User: The target is the Hpt protein from Selenomonas: MKEETCRAAGIDYAKGLERFMGNEALYLEFLSKFLYDGSFQEFWAGIEMGDISMAEKAIDTLKGTAANLSLVKLSALADAIGKELRSGKEVEKIRPLIYEVREIHEKVCDAIRQNG

The starting minibinder is: SQKELADRLYPIIKNFVYSEIGDDTEEQKAAIYKLVKDVIAENPELTPSELLSEAIRKMGELLSQ

Modelled complex:
């Protein structure tokens, strides 16, 4: 993947490749599978429904999946949102983080599609 | 060491299983870790990259049954 695209989407490609033991074909395959990961959509649905338990579980899943793929900005945003939800903070007070995680998720998916 | 390698491979295999079937029980986690350790032990000639591929292949085979 291009360095500029990775930087804009917060993807640490070199670290992801290292995590996948240098297996670039498999790393790219797993990045492609991320396009079908439903945890972001589940998180968003939980927020819209006011189901904080659903939103928290989904964002925690997204955090772990993103970390495994070295989607470092997405993972960091998911972690921050998860911490705020566990602390009981009102969704309206973290709305900027929620919009930012949506933006970064779109950039990650767009970067993956450009390579596919 | 084999344990260090297992600990590095396990999160990748676990995430693969979760993406395929969505479960995350303690029994499932233990079964996944055992599969990873078995693949390492059964294939001493394989590189870490090859072991990752083999573990994914073997787990995918089990999930398709």
């Amino acid at each position: 993947m291009k360095e500029e695209t990775c930087r804009a989407a917060g993807i640490d490609y070199a670290k992801g490749l290292e995590r996948f033991m240098g297996n670039e074909a498999l790393y790219l395959e797993f990045l492609s599978k991320f396009l079908y990961d439903g945890s972001f959509q589940e998180f968003w649905a939980g927020i819209e429904m006011g189901d904080i338990s659903m939103a928290e579980k989904a964002i925690d899943t997204l955090k772990g999946t993103a970390a495994n793929l070295s989607l470092v900005k997405l993972s960091a945003l998911a972690d921050a949102i998860g911490k705020e939800l566990r602390s009981g903070k009102e969704v309206e007070k973290i709305r900027p983080l929620i919009y930012e995680v949506r933006e970064i998720h779109e950039k990650v998916c767009d970067a993956i599609r450009q390579n596919g | 060491s084999q344990k260090e390698l297992a600990d590095r491979l396990y999160p990748i295999i676990k995430n693969f299983v979760y993406s395929e079937i969505g479960d995350d029980t303690e029994e499932q986690k233990a079964a996944i870790y055992k599969l990873v350790k078995d693949v390492i032990a059964e294939n001493p000639e394989l590189t870490p990259s090859e072991l990752l591929s083999e573990a994914i292949r073997k787990m995918g085979e089990l999930l398709s049954q």

All structures and effects on binding here are a prediction model's informed guesses, not measurements.

The first candidate changes binder Phe16 in helix 1, which rests on target Phe30, and Leu52 in helix 3, which meets target Phe20 and Leu26. Do p.Phe16Leu and p.Leu52Met leave binding unchanged?

Expert: No, predicted binding drops sharply, and no reliable pose emerges. Both replacements are hydrophobic, so shape probably matters here, though either could be responsible. The start remains the parent sequence.

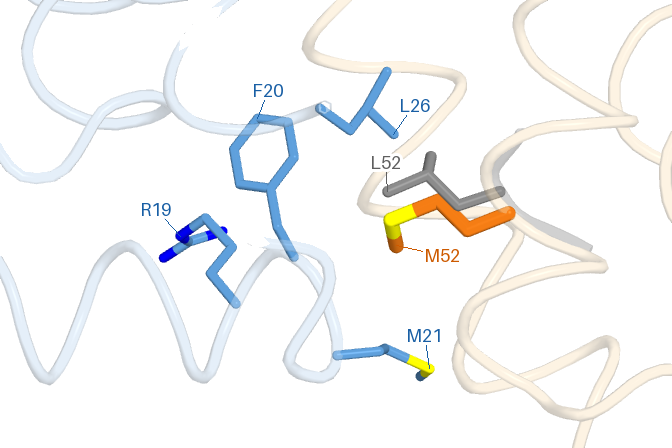
p.Leu52Met, old side chain gray and new orange, with target Arg19, Phe20, Met21 and Leu26 in blue. Here and below, any dashes link polar atoms that lie close in one sampled model; the text follows the consensus of the predictions, so the two can differ.

User: Binder Asn15 in helix 1 contacts target Asn68, and Ile56 in helix 3 contacts target Phe30. Do p.Asn15Ser and p.Ile56Val give better affinity than the parent sequence?

Expert: Yes, far better predicted affinity, and both carry forward. Ser15 only grazes target Asn68, while Val56 stays against target Phe30. Smaller side chains may ease crowding, but the contacts don't explain so large a gain.

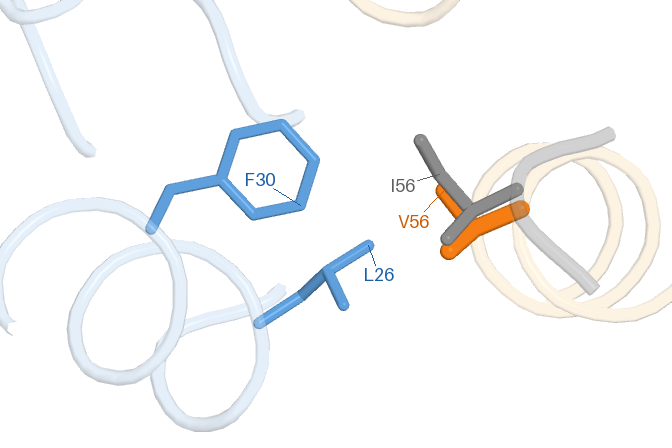
p.Ile56Val beside target Leu26 and Phe30.

User: Binder Arg8 in helix 1 lies against target Met21, and Leu52 against target Phe20 and Leu26. How would a candidate carrying p.Arg8Met and p.Leu52Phe fare?

Expert: Likely far worse than the parent sequence, with no dependable placement on the target. The ring may be too bulky, the lost charge may matter, or both.

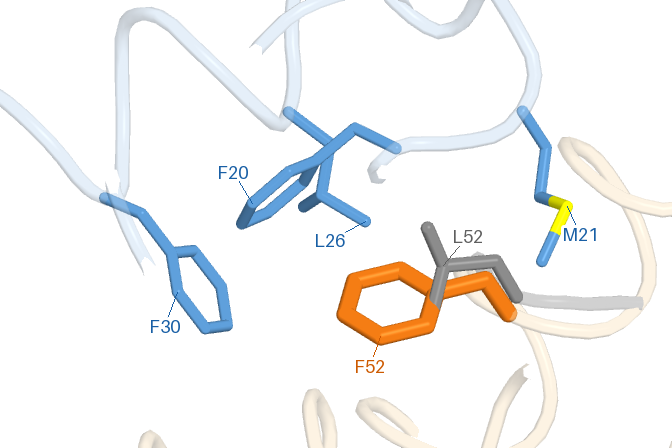
p.Leu52Phe overlaid on the parent's pose, with target Phe20, Met21, Leu26 and Phe30.

User: Binder Leu9 in helix 1 also touches target Met21. Would p.Leu9Phe raise or lower binding if paired with p.Leu52Ala, at the contact with target Phe20 and Leu26?

Expert: Lower it greatly, the model predicts, leaving the pose uncertain. Alanine could leave a hydrophobic gap and phenylalanine could crowd target Met21, but their effects can't be separated.

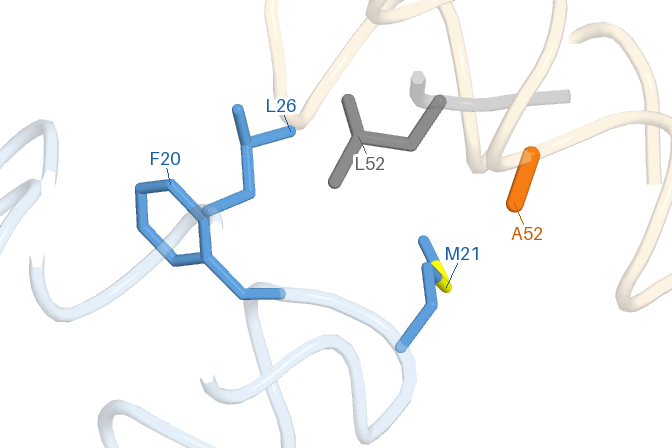
p.Leu52Ala overlaid on the parent's pose, with target Phe20, Met21 and Leu26.

User: Does p.Arg8Met alone, replacing the arginine against target Met21, leave binding unchanged?

Expert: No, computed binding falls steeply, without a convincing pose. This mutation is damaging by itself, so the earlier loss can't be pinned on p.Leu52Phe. Methionine keeps a long nonpolar chain, suggesting that arginine's charged tip matters.

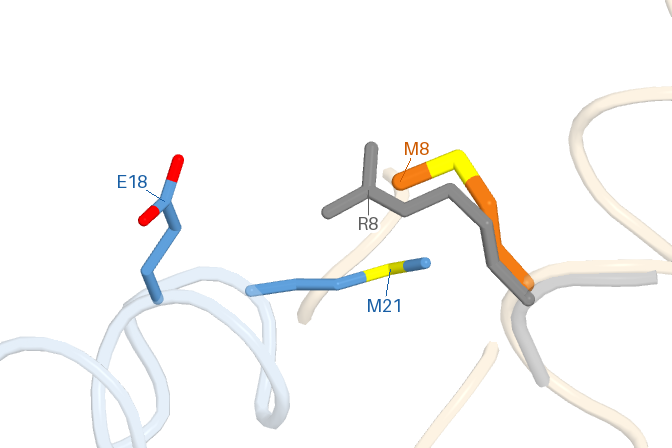
p.Arg8Met near target Glu18 and Met21.

User: Binder Ser19 in helix 1 has no consistent target contact. Does p.Ser19Phe improve affinity?

Expert: Yes, predicted affinity is better, and this becomes the parent sequence. The ring nestles against target Phe30, Lys33, Phe34 and Thr65, probably burying nonpolar surface that serine can't reach. Hydrogen bonds also appear from binder Arg8 to the target's Glu18 backbone, Ser15 to target Asn68, and Tyr18 to target Asp37.

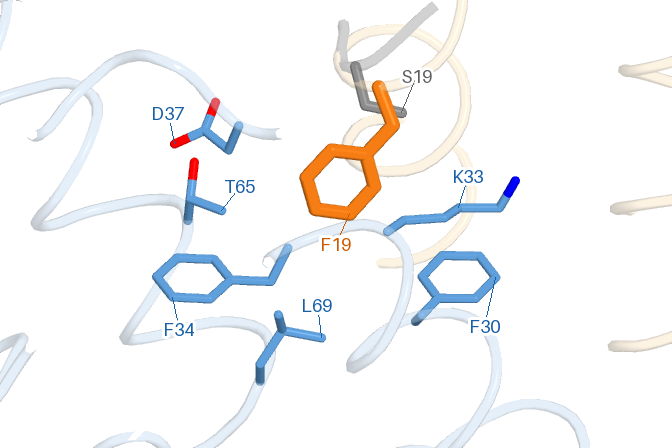
p.Ser19Phe among target Phe30, Lys33, Phe34 and Thr65.

User: Binder Pro11 in helix 1 brushes target Asn68, and Val56 sits on target Leu26 and Phe30. Were the binder to carry p.Pro11Gln and p.Val56Phe, how would it fare?

Expert: Likely far worse than the parent sequence. Gln11 finds no lasting partner, and Phe56 keeps valine's neighbors, but the pose shifts. Despite some new contacts, binder Ile12 trades target Phe20 and Phe30 for Met21, which binder Leu5 leaves. The larger ring may be levering the binder out of place.

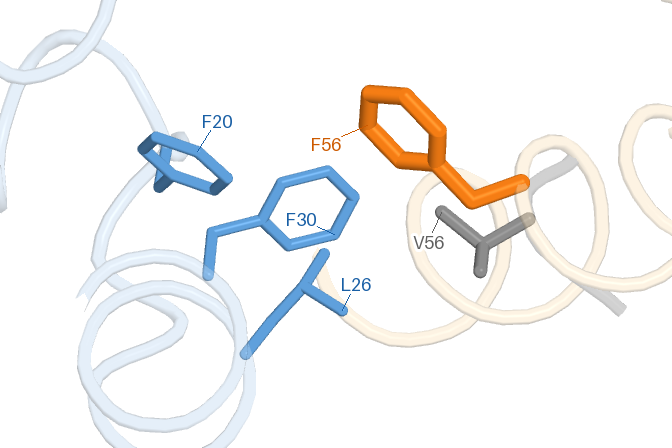
p.Val56Phe with target Phe20, Leu26 and Phe30.

User: Binder Arg8 engages target Glu18 and Met21, while Phe19 covers target Phe30, Lys33, Phe34 and Thr65. Would p.Arg8Tyr with p.Phe19Tyr raise or lower binding?

Expert: It is expected to lower it greatly, and no trustworthy pose results. Losing Arg8 could suffice, as with methionine, so the cost of a hydroxyl at position 19 is unclear.

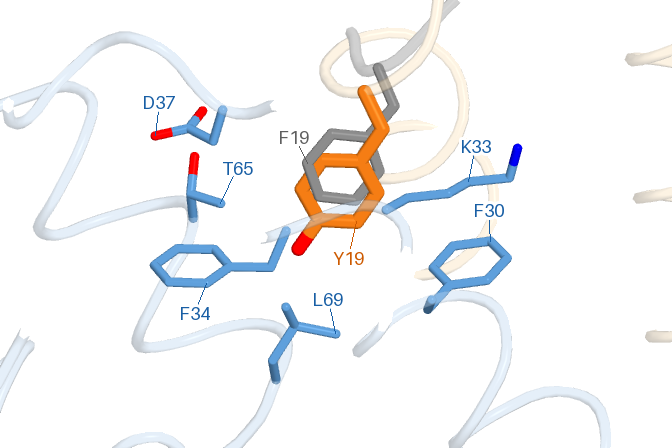
p.Phe19Tyr near target Phe30, Lys33, Phe34 and Thr65.

User: In helix 1, binder Ser15 hydrogen-bonds to target Asn68, and Tyr18 bonds to target Asp37 while touching target Thr61. Do p.Ser15His and p.Tyr18Phe leave binding unchanged?

Expert: No, predicted binding goes down. His15 lies against target Asn68 and Leu69, and Phe18 keeps target Thr61, but both hydrogen bonds vanish, plausibly contributing to the loss. Other contacts go too, including binder Phe19's with target Phe30.

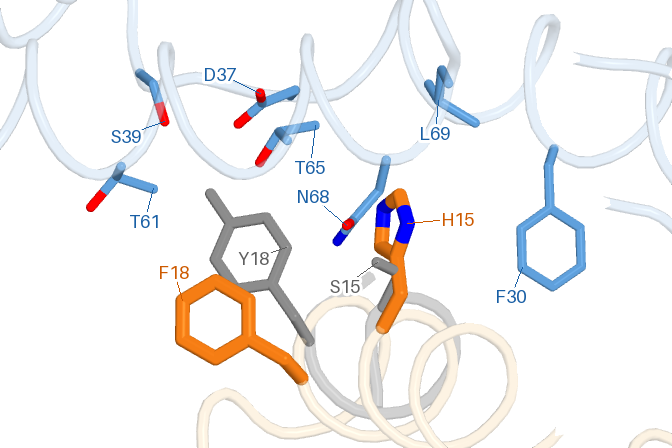
p.Tyr18Phe and p.Ser15His with target Asp37, Thr61, Asn68 and Leu69.

User: Binder Ser53 in helix 3 hydrogen-bonds to Asn23 in a target loop. Does p.Ser53Phe give better affinity?

Expert: No, modelled affinity is poorer. The ring can't form that bond and merely skims target Asn23 and Leu26. Binder Ser49 also loses its backbone bond to target Asn23, so this loop seems to prefer a small polar partner.

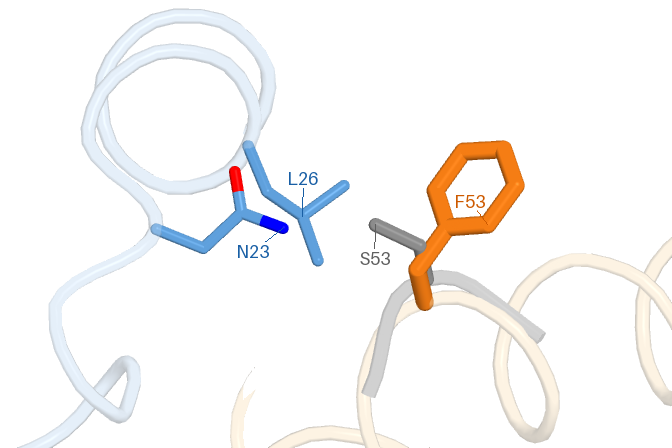
p.Ser53Phe beside target Asn23 and Leu26.

User: Binder Leu9 and Pro48, the latter in helix 3, both press on target Met21. How would a candidate with p.Leu9Trp and p.Pro48Arg fare?

Expert: Likely far worse than the parent sequence, and the model can't place it reliably. The larger side chains may leave too little room for the target's methionine.

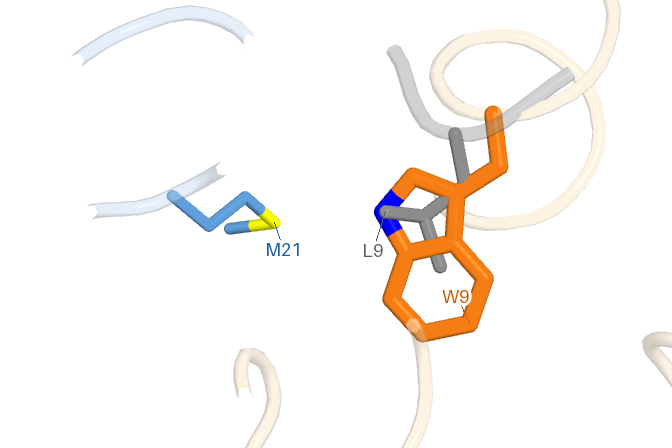
p.Leu9Trp next to target Met21.

User: Binder Ser15 bonds to target Asn68, while Asp24, in a binder loop, makes no stable target contact. Would p.Ser15Leu with p.Asp24Pro raise or lower binding?

Expert: Raise it, the model predicts, and both join the parent sequence. Leu15 reaches target Phe30, Thr65 and Leu69. That hydrophobic packing may outweigh losing the hydrogen bonds of binder Ser15 and Arg8. Pro24 stays off the interface but could stiffen the loop, so neither mutation gets sole credit.

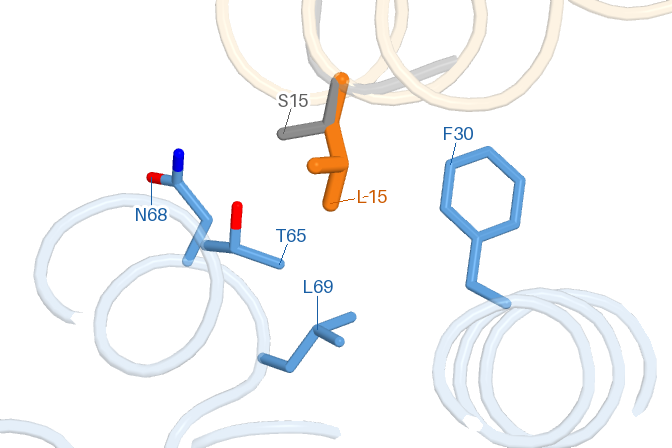
p.Ser15Leu among target Phe30, Thr65, Asn68 and Leu69.

User: Binder Arg8 touches target Met21, and Ile12 in helix 1 touches target Phe20 and Phe30. Do p.Arg8Lys and p.Ile12Arg leave binding unchanged?

Expert: Yes, predicted binding is about the same, so the parent sequence stays. Lys8 keeps the charge and the contact with target Met21. Arg12 retains target Phe20 and hydrogen-bonds to the target's Asn68 and Arg19 backbone. Leaving target Phe30 and nearing target Arg19's positive charge may cancel those gains.

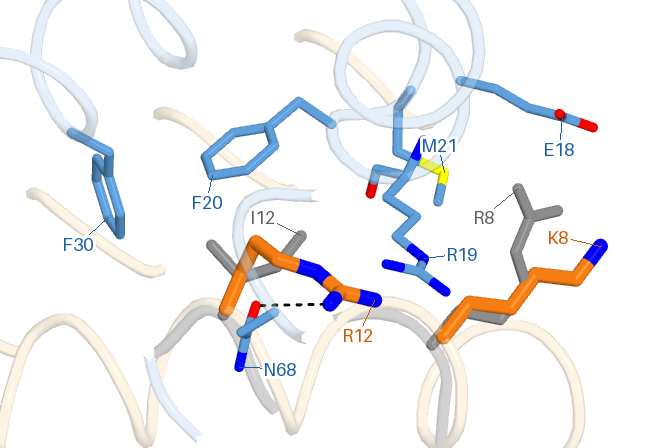
p.Ile12Arg and p.Arg8Lys with target Arg19, Phe20, Met21, Phe30 and Asn68.

User: Binder Pro11 grazes target Asn68, and Phe19 rests on target Phe30, Lys33, Phe34 and Thr65. Do p.Pro11Val and p.Phe19Arg improve affinity?

Expert: No, computed affinity is poorer. Val11 remains marginal. Binder Arg19 forms a salt bridge with target Glu29 but keeps only target Lys33 among the ring's partners. An ion pair probably can't repay the lost aromatic packing.

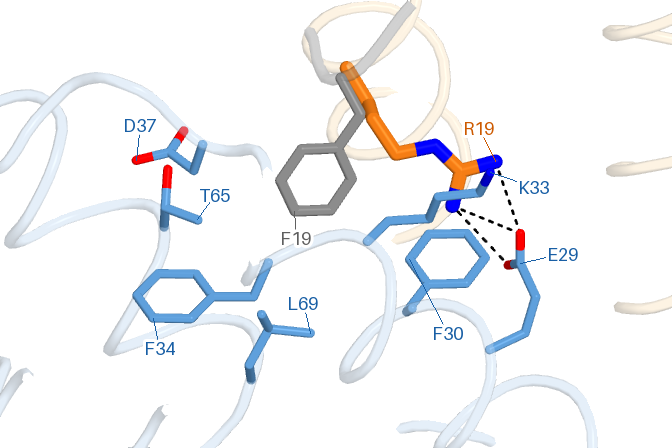
p.Phe19Arg near target Glu29, Phe30, Lys33, Phe34 and Thr65.

User: Binder Leu9 meets target Met21, and Ile12 meets target Phe20 and Phe30. With p.Leu9Val and p.Ile12Met, how would the binder fare?

Expert: Likely on par with the parent sequence, which is kept. Val9 still reaches target Met21, and Met12 holds target Phe20 while exchanging target Phe30 for Asn68. These modest hydrophobic swaps apparently preserve enough packing.

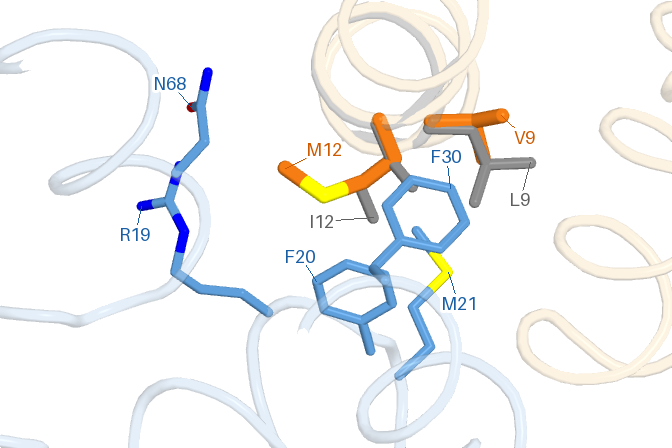
p.Ile12Met and p.Leu9Val with target Phe20, Met21, Phe30 and Asn68.

User: Binder Leu5 in helix 1 contacts target Met21, and Leu15 contacts target Phe30, Thr65 and Leu69. Would p.Leu5Lys with p.Leu15Phe raise or lower binding?

Expert: It is predicted to lower it. Lys5 lets go of the target. Phe15 keeps leucine's partners and adds target Asn68, but binder Phe19 loses target Thr65. Reduced cover for target Met21 or crowding between the rings could be responsible.

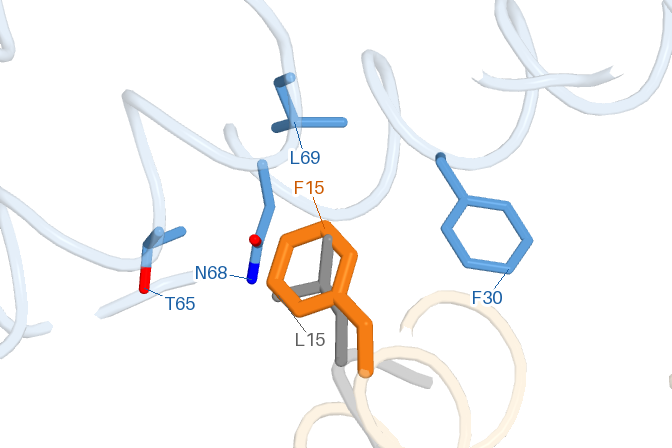
p.Leu15Phe among target Phe30, Thr65, Asn68 and Leu69.

User: Which candidate ranks best overall?

Expert: The one carrying p.Asn15Leu, p.Ser19Phe, p.Asp24Pro and p.Ile56Val, predicted to bind far better than the start: SQKELADRLYPIIKLFVYFEIGDPTEEQKAAIYKLVKDVIAENPELTPSELLSEAVRKMGELLSQ

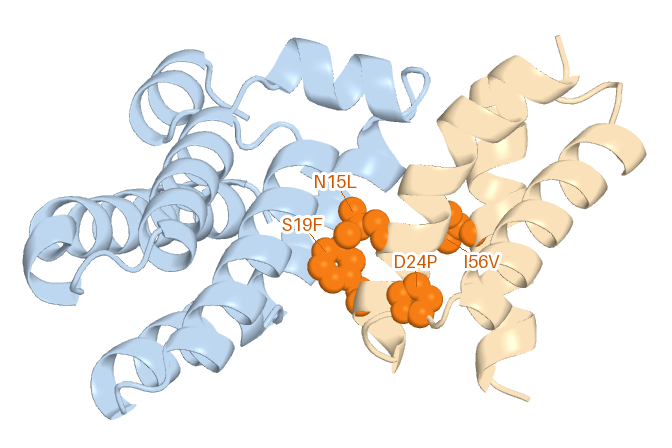
The whole complex, target pale blue and binder pale orange, with side chains that differ from the start as orange spheres.

User: What does this target want from a binder?

Expert: The predictions favor well-fitted hydrophobic side chains around target Phe30 and its neighbors: aromatic rings at binder positions 16 and 19, leucines at 15 and 52, isoleucine at 12 and a compact valine at 56. Binder Leu5, Arg8, Leu9 and Pro48 surround target Met21, and position 8 appears to need a positive charge. Within paired mutations, position 9 tolerates valine, and 12 tolerates methionine or arginine.

Polar contacts complete the modelled interface: binder Tyr18 with target Asp37, binder Glu20 with target Lys33, and binder Ser49 and Ser53 with target Asn23.

The predictions most clearly disfavor methionine at 8 and phenylalanine at 53. Less certainly, since the mutations come in pairs, they argue against rings at 9, 15 or 56, positive charges at 5, 19 or 48, and replacing binder Phe16, Tyr18 or Leu52.